The target is an iron dependent repressor metal binding and dimerisation domain-containing protein from bacteria; proteins of this family typically switch genes off when metal is plentiful. The sequence may be one domain of it.

Target sequence: MKKDLHSFSDVWKSFDSQPLTHSMAHYLLAISELRHERGYARITDVAKRLGITKGAASIALKAMREKKFIKEDENRMLFLTQRGIRAAKNISGSRAALLKFIHEVLGIEENIALEDACKIEHLISRTTTDMLVRFTRFIVNNPLGSELISKFKCSRKSYSS

The site is a helical surface with three characters. One patch is aromatic, built from F8, W12 and F15, with the charged K13 and D16 beside it. A second is more polar, with T21, S23, H26 and Y27. A third is small and greasy, with G51, I52, A56 and I59, and T53 at its edge.

The binder is a 63-residue minibinder.

Starting binder: SLRDRYYFLKGEIIGMKAKLAMYEIFLRLAGDREDRRELRRKIREQRRNIRVFERDLERLLAQ

This is the structural model for those sequences.
Amino acid sequence: MKKDLHSFSDVWKSFDSQPLTHSMAHYLLAISELRHERGYARITDVAKRLGITKGAASIALKAMREKKFIKEDENRMLFLTQRGIRAAKNISGSRAALLKFIHEVLGIEENIALEDACKIEHLISRTTTDMLVRFTRFIVNNPLGSELISKFKCSRKSYSS
Amino acid sequence: SLRDRYYFLKGEIIGMKAKLAMYEIFLRLAGDREDRRELRRKIREQRRNIRVFERDLERLLAQ
Repeated sequence: MKKDLHSFSDVWKSFDSQPLTHSMAHYLLAISELRHERGYARITDVAKRLGITKGAASIALKAMREKKFIKEDENRMLFLTQRGIRAAKNISGSRAALLKFIHEVLGIEENIALEDACKIEHLISRTTTDMLVRFTRFIVNNPLGSELISKFKCSRKSYSS
Repeated sequence: SLRDRYYFLKGEIIGMKAKLAMYEIFLRLAGDREDRRELRRKIREQRRNIRVFERDLERLLAQ
């Protein structure tokens, strides 16, 4: 069935509601590890573990709470929801996959590829990201694909004049 | 490590700025008054949040 993006309002709201990012997975992992290690996780504990300020952690955790990836009890202890647990498992390293595609397949310099991967990760759909991850693994791990990538990179002989 | 924390914060800021740019484009294109109001709120909130992360990165670099 086709998606019902019929109005401009639908378009920007769909963008606004985009799911868990790579960086959000770090927060979910931190909560999980703290709860395993000491039985509880507070915002200050998450901030300390990630090496960031409480203010930065609070912003990110608020966003994840609003999207129902985490919850906070009356004692301000943080818990992963079932949605949060599944999301953390399903974050297949989309930034890493985008970086691998841009750098290894397209031949773009690593620092540029990293910056672009960070931008694209936040802007494209999960559907597209998942297919990019799948395509990159397929072509990189296939001898014919690896040969094609090498030929593609060499066909431009002097791209850096 | 310091390097890991730097790249974590930098990645966050890059992503937040990319999202801000999209909200700004959406605001330019929006005709509906309610949409424009909501987008202006999102832009203000995103700018404030970016500044918090930027100050956090500045503190890291000052060490």

Its helix 1 reached all three patches: F8 lay against target H26, Y27 and I52, E12 hydrogen-bonded to S23, and Y23 and F26 met the aromatic patch. Helix 2 ran from D35, bonded to target S9 and W12, through V52 and F53 on the greasy patch, to D56 at T53. Nothing here was measured: the structures are models, and each effect on binding is a computed call resting on how a structure prediction model rated the interface.

Each mutant below was built on the best design so far, which at first was the starting binder.

**G15K and D35E**

When G15K and D35E were put into the binder together, predicted affinity for the target fell, and the best design so far stayed as it was. G15, on helix 1, had made only slight contact with target C118 and H122. D35, at the start of helix 2, had bonded to S9 and W12. The mutant gave no dependable placement for either new side chain. Glutamate keeps the charge of D35 but is longer, which may have upset a close fit.

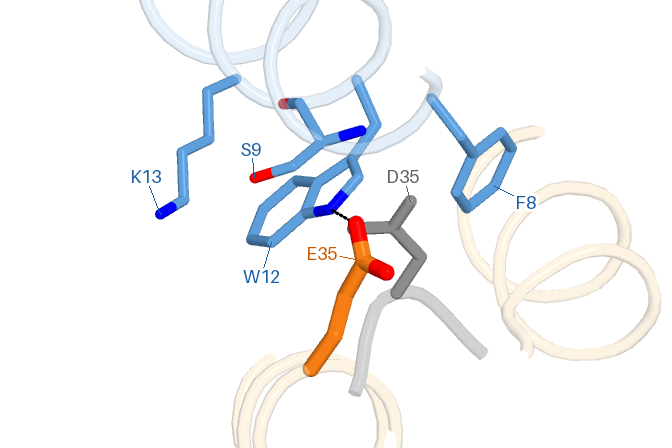
D35E near the target's F8, S9, W12 and K13, with the old side chain in gray, the new one in orange and the target's residues in blue. The close-ups each come from a single predicted structure, whose polar contacts are dashed; a bond that most other predictions lack is treated as absent in the text.

**F26Y and L29I**

The binder with F26Y and L29I was predicted to bind the target about as avidly as the best design so far, which was kept. Both residues sit late in helix 1. Y26 still lay against target F8, W12 and F15, and I29 still touched F8. The likely reason is that the ring survived at 26 and a greasy side chain of equal size at 29.

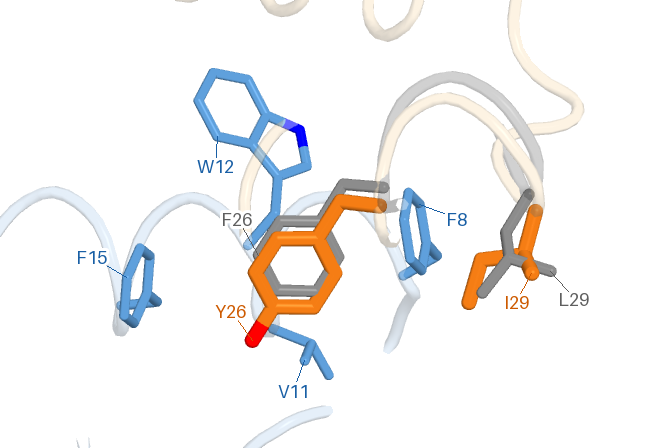
F26Y and L29I beside the target's F8, V11, W12 and F15.

**E12R and Y23R**

The predicted grip of the E12R, Y23R mutant on the target loosened, so it was not carried forward. On helix 1, E12 had hydrogen-bonded to target S23, while Y23 had rested on F15 and D16 and bonded to D16. Neither arginine could be placed with confidence. Arginine has no aromatic ring to set against F15, which may be part of the loss.

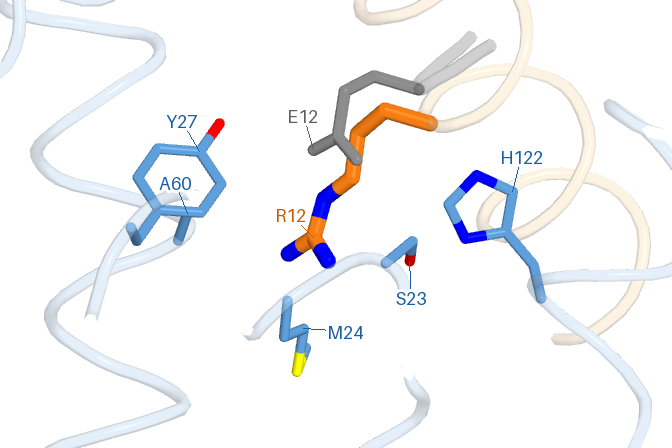
E12R near the target's S23, M24, Y27, A60 and H122.

**R5L and K42I**

With R5L and K42I in place, the binder appeared, by prediction, to match the best design so far, which was retained. Near the start of helix 1, L5 kept R5's contact with target G51. On helix 2, K42 had formed a salt bridge with D16; I42 gave that up and leaned on W12 instead. A greasy contact may have made up for the lost charge pair.

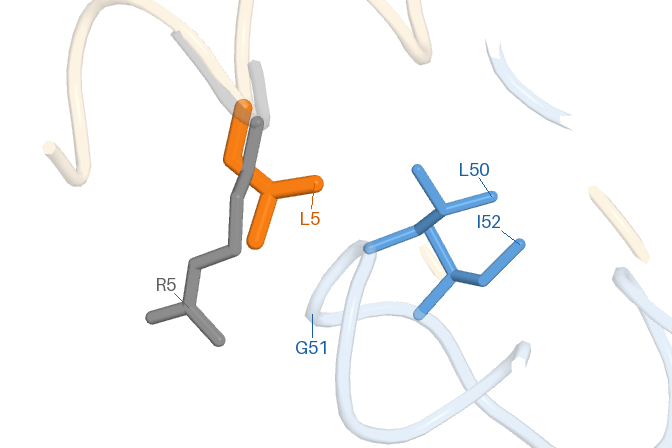
R5L near the target's L50, G51 and I52.

**F8Q and L39W**

For the F8Q, L39W mutant, predicted affinity relative to the best design so far fell a long way, and the mutant was dropped. F8, on helix 1, had filled a spot between target H26, Y27 and I52; L39, on helix 2, had touched W12. Neither replacement settled into a trustworthy position. Glutamine is polar and has no ring, so it probably suited F8's greasy surroundings poorly, though L39W may share the blame.

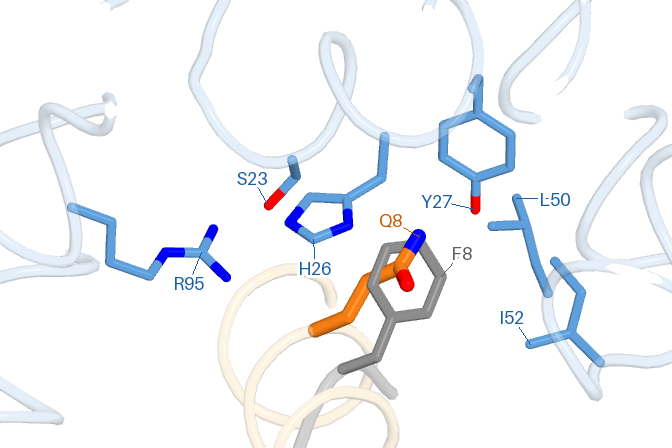
F8Q near the target's S23, H26, Y27, L50, I52 and R95.

**D35N and V52R**

Introduced into the binder, D35N and V52R gave a predicted affinity that was compromised, and the best design so far stood. D35 had bonded to target S9 and W12, and V52, further along helix 2, had sat on G55 and I59. The model was unsure where either new side chain went. Asparagine matches aspartate in size but lacks its charge, while arginine brings bulk and charge to a small greasy patch; either could have hurt.

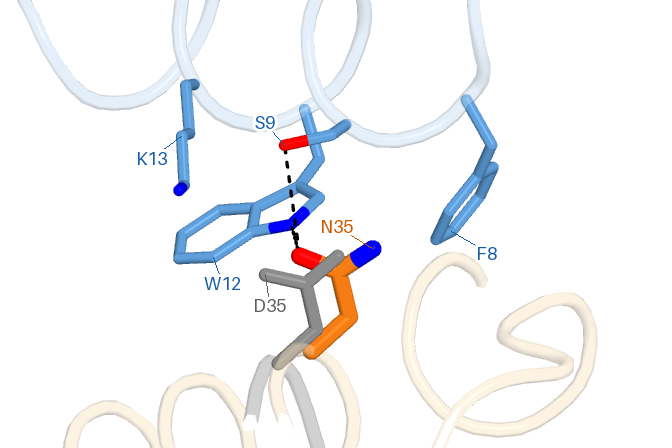
D35N near the target's F8, S9, W12 and K13.

**E12H and A18V**

When E12H and A18V were put into the binder, predicted affinity for the target rose, and this mutant became the best design so far. H12 kept the hydrogen bond to target S23 and added contact with S23 and Y27. V18, also on helix 1, reached K119 as well as L123. Histidine pairs a ring with polar nitrogens, which plausibly suits a tyrosine beside a serine, but the two mutations were not separated.

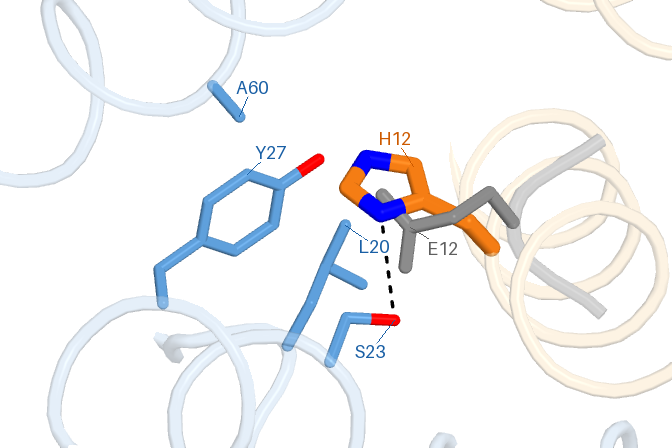
E12H near the target's L20, S23, Y27 and A60.

**F8S, H12V, I14F and F53D**

The binder with F8S, H12V, I14F and F53D was predicted to bind the target far less avidly than the best design so far, which was left unchanged. F8 had been in contact with target H26, Y27, L50 and I52, H12 with S23 and Y27, I14 with E115, C118 and K119, and F53, on helix 2, with A56 and I59. No replacement had a reliable position. Two large aromatic side chains were lost to small polar or charged ones, a likely cost.

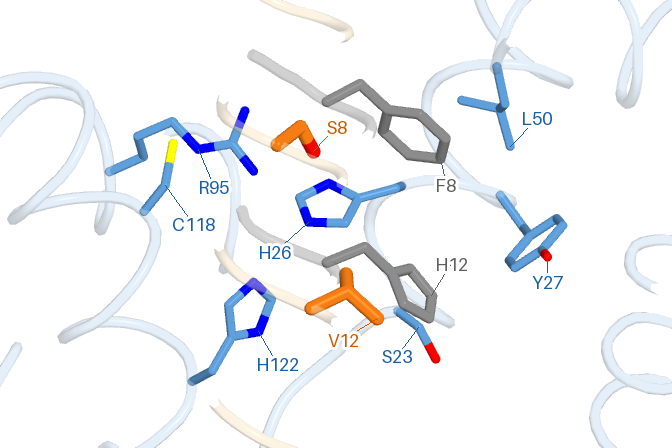
F8S and H12V near the target's S23, H26, Y27, L50, R95, C118 and H122.

**R5E, G11S, V52M and R59P**

The predicted grip of the R5E, G11S, V52M, R59P mutant on the target loosened greatly, and it was not kept. R5 had touched target G51 and V52 had touched A56 and I59, while G11 and R59 had made only slight contacts. All four new side chains were left without a confident position. Methionine is longer than valine and may have crowded the patch around I59, but four mutations at once leave the cause open.

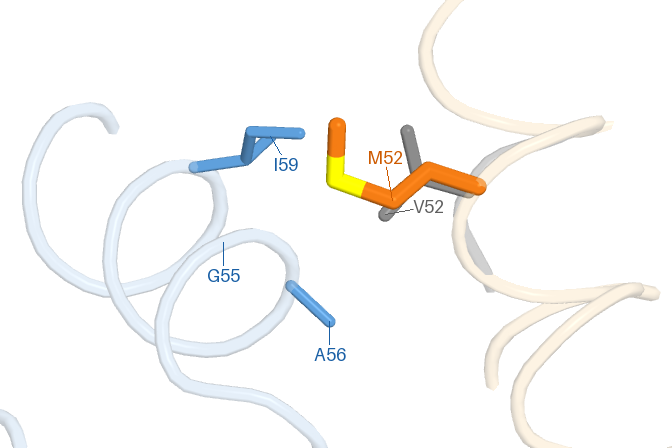
V52M near the target's G55, A56 and I59.

**R5Y and G15E**

With R5Y and G15E in place, the binder appeared, by prediction, to outbind the best design so far, and it took over that role. Y5 touched target L50 as well as G51. E15 hydrogen-bonded to T21 and S23 and formed a salt bridge with R95, despite sitting near the like-charged E121. Binder K19 lost its bond to the backbone of D16. Opposite charges attract, so the pairing with R95 is a reasonable explanation, shared with whatever Y5 added.

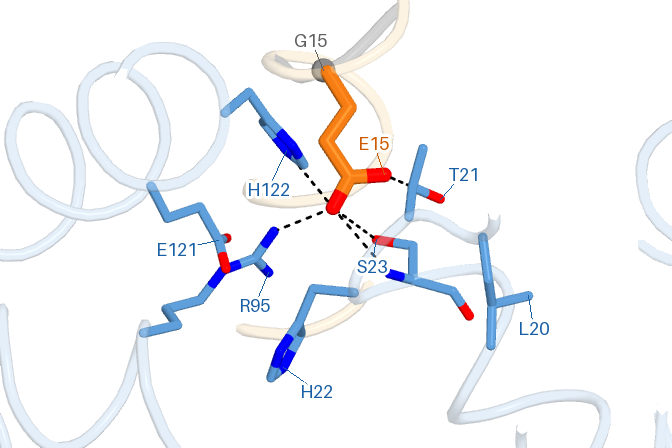
G15E near the target's L20, T21, H22, S23, R95, E121 and H122.

**G11S, E15D, N49D and D56E**

For the G11S, E15D, N49D, D56E mutant, predicted affinity relative to the best design so far fell, and the mutant was set aside. Many contacts survived: D15 still paired with target R95 and bonded to S23, D49 still touched I59, and E56 still bonded to T53. S11 even gained a hydrogen bond to R95. D15 did lose the bond to T21, perhaps because aspartate is shorter. Otherwise the contacts do not account for the drop.

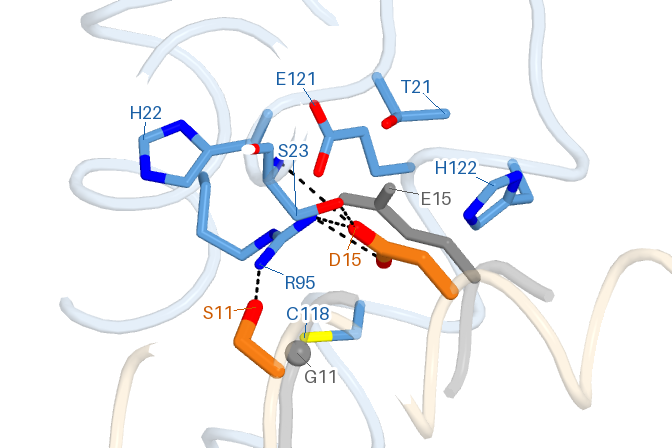
G11S and E15D near the target's T21, H22, S23, R95, C118, E121 and H122.

**Y7H and D56T**

Introduced into the binder, Y7H and D56T gave a predicted affinity that was badly compromised, so neither was carried forward. Y7, on helix 1, had hydrogen-bonded to target E110 and touched L114; H7 held no lasting contact. T56 still touched and bonded to T53, but lost the bond to its backbone. Histidine is smaller than tyrosine and may not have reached as far, though D56T could also have contributed.

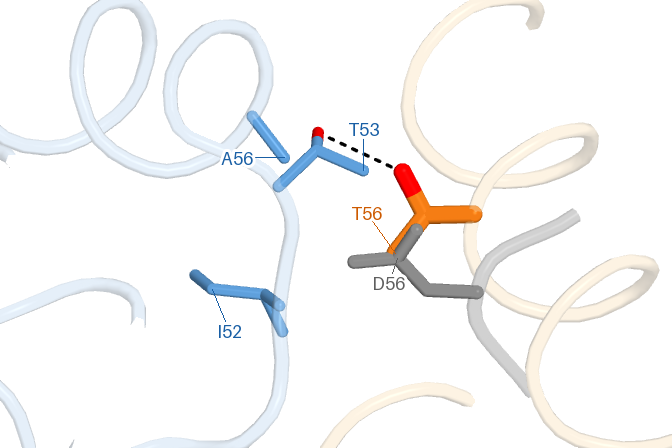
D56T near the target's I52, T53 and A56.

**M22K and K42Y**

When M22K and K42Y were put into the binder, predicted affinity for the target held about level, and the best design so far remained. K22, on helix 1, still lay against target F15. Y42 gave up the salt bridge with D16 and made only slight contact there. Nearby, binder Y23 gained W12 while K19 lost F15. These small gains and losses may simply have offset one another.

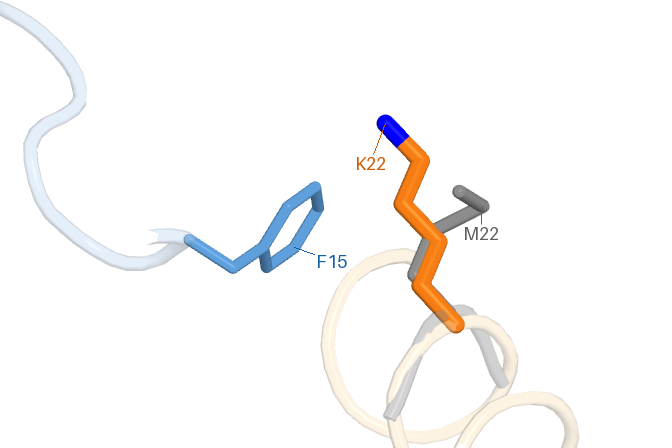
M22K beside the target's F15.

**E15F, F26M, A30S and D35E**

The binder with E15F, F26M, A30S and D35E was predicted to bind the target far less avidly than the best design so far, which stayed in place. E15 had paired with target R95, F26 had rested on F8, W12 and F15, A30, in the loop, had touched F8, and D35 had bonded to S9 and W12. None of the new side chains had a dependable position. Phenylalanine cannot form a salt bridge with R95, one probable loss among several.

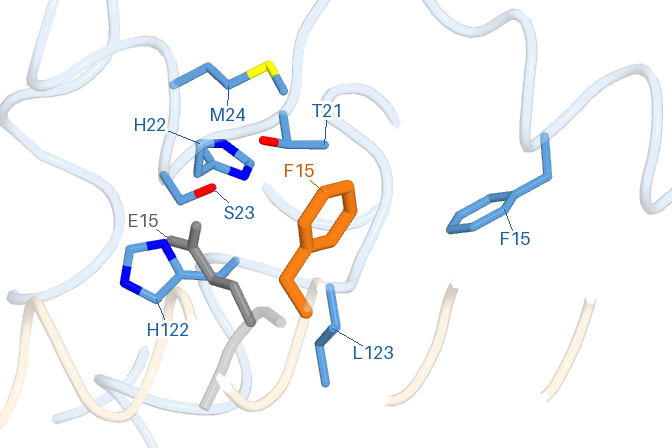
E15F near the target's F15, T21, H22, S23, M24, H122 and L123.

**F8H, L9W, H12M and F53Y**

The predicted grip of the F8H, L9W, H12M, F53Y mutant on the target loosened sharply, and the mutant was discarded. F8 and L9 had both touched target I52, H12 had bonded to Y27, and F53 had lain on A56 and I59. The model placed none of the replacements with confidence. Histidine keeps a ring at position 8 but is more polar than phenylalanine, which may have told against it in greasy surroundings.

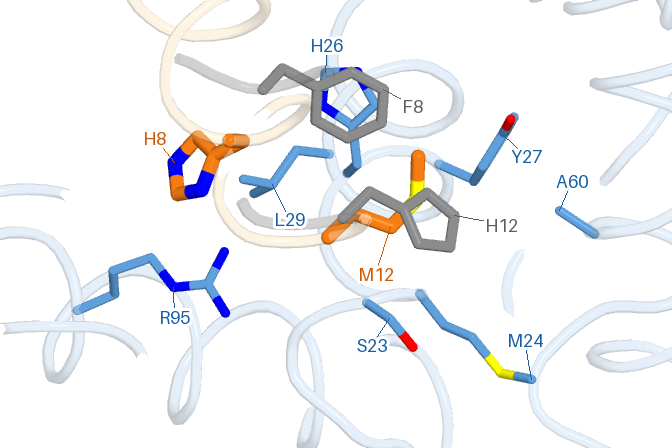
F8H and H12M near the target's S23, M24, H26, Y27, L29, A60 and R95.

**H12N, K19P, A30K and E38D**

With H12N, K19P, A30K and E38D in place, the binder appeared, by prediction, to underperform the best design so far, which was kept. N12 held its bonds to target S23 and Y27 but no longer lay against S23. P19 kept only slight contact with F15, and K30 lost its hold on F8. D38, on helix 2, still touched W12. Proline tends to disturb helices, so K19P is a natural suspect, but not a proven one.

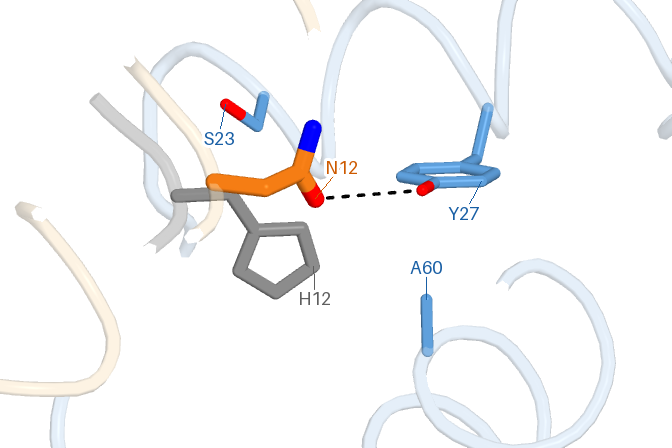
H12N near the target's S23, Y27 and A60.

**H12E and E15M**

For the H12E, E15M mutant, predicted affinity relative to the best design so far fell steeply, and the design was not updated. E12 still bonded to target S23 but lost Y27 altogether. M15 touched H122 and gave up the bonds to T21 and S23 along with the salt bridge to R95. Methionine is uncharged and cannot replace that pairing, a likely part of the loss.

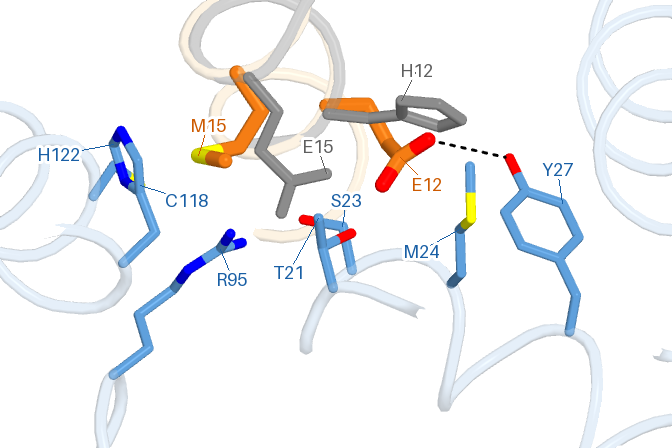
H12E and E15M near the target's T21, S23, M24, Y27, R95, C118 and H122.

**I14R, Y23H, K42I and N49D**

Introduced into the binder, I14R, Y23H, K42I and N49D gave a predicted affinity that was improved, and this mutant became the best design so far. H23 kept Y23's contacts with target F15 and D16, including the hydrogen bond. I42 swapped the salt bridge with D16 for contact with W12, D49 still touched I59, and R14 lost I14's hold on E115 and C118. E15 shifted towards L20 and H22. The contacts do not show which mutation helped.

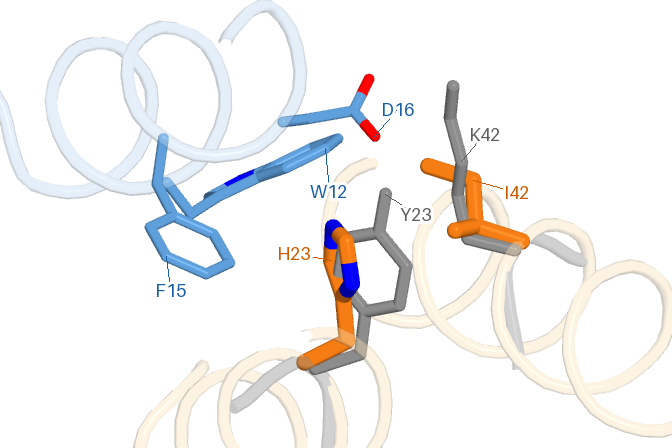
Y23H and K42I near the target's W12, F15 and D16, with the old binder laid onto the new pose.

**F8Y, D35G, E38D and D56E**

When F8Y, D35G, E38D and D56E were put into the binder, predicted affinity for the target fell far, and the best design so far was unchanged. F8 had rested on target H26, Y27, L50 and I52, D35 had bonded to S9 and W12, E38 had paired with K13, and D56 had bonded to T53. None of the four replacements could be placed reliably. Glycine has no side chain to replace D35's contacts, a probable cost, but the other three changes cloud the picture.

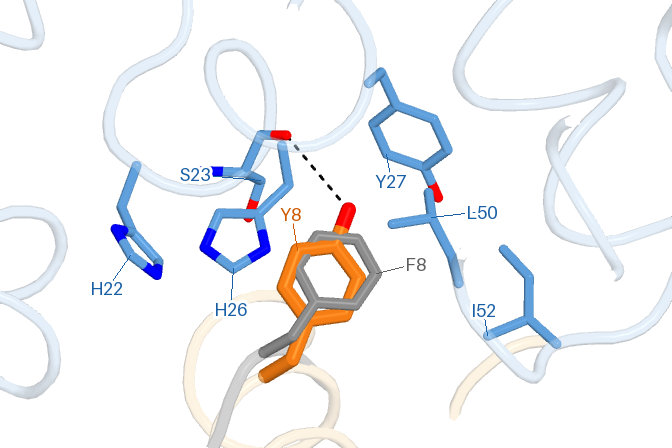
F8Y near the target's H22, S23, H26, Y27, L50 and I52.

**The final design**

The best design overall was the mutant that brought in I14R, Y23H, K42I and N49D, on top of E12H, A18V, R5Y and G15E. It was predicted to bind far better than the starting binder, with a confidently modelled interface. Whether it really binds is unknown.

Final binder: SLRDYYYFLKGHIREMKVKLAMHEIFLRLAGDREDRRELRRIIREQRRDIRVFERDLERLLAQ

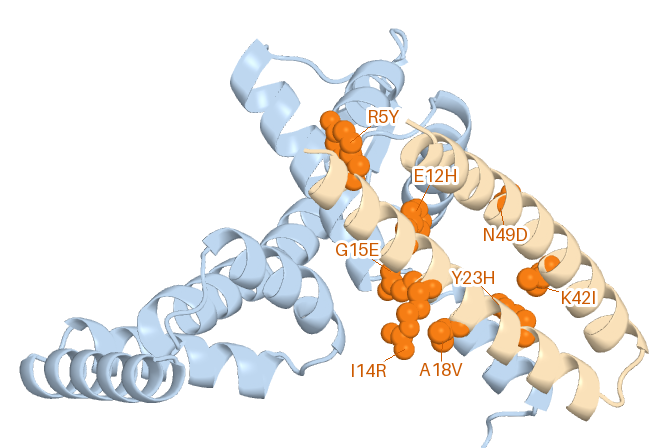
The whole final complex, with the target in pale blue, the binder in pale orange and the side chains that differ from the start as orange spheres.

**What this target wants from a binder**

No mutation was tried alone, so these lessons are what the predictions favor, not proof.

On helix 1, position 8 wants phenylalanine against target H26, Y27, L50 and I52: glutamine, serine, histidine and tyrosine all came with large predicted losses. Position 12 favors histidine, which meets S23 and Y27; arginine, valine, methionine, asparagine and a return to glutamate all accompanied declines. Position 15 favors glutamate near T21, H22 and S23. Lysine, phenylalanine and methionine fared worse there, and so, in company, did the shorter aspartate. For the aromatic patch, keep a ring at 26 and at 23, where histidine served well and arginine did not. Tyrosine at 5 suits L50 and G51.

On helix 2, keep aspartate at 35 for S9 and W12, since glutamate, asparagine and glycine all appeared in weaker mutants. Keep valine at 52 and phenylalanine at 53 on the greasy patch around A56 and I59, avoiding charge or extra length. Aspartate at 56 is the safer choice beside T53, though its replacements never failed alone. Position 42 is more forgiving: isoleucine and tyrosine both held level in some company, and isoleucine is in the final design.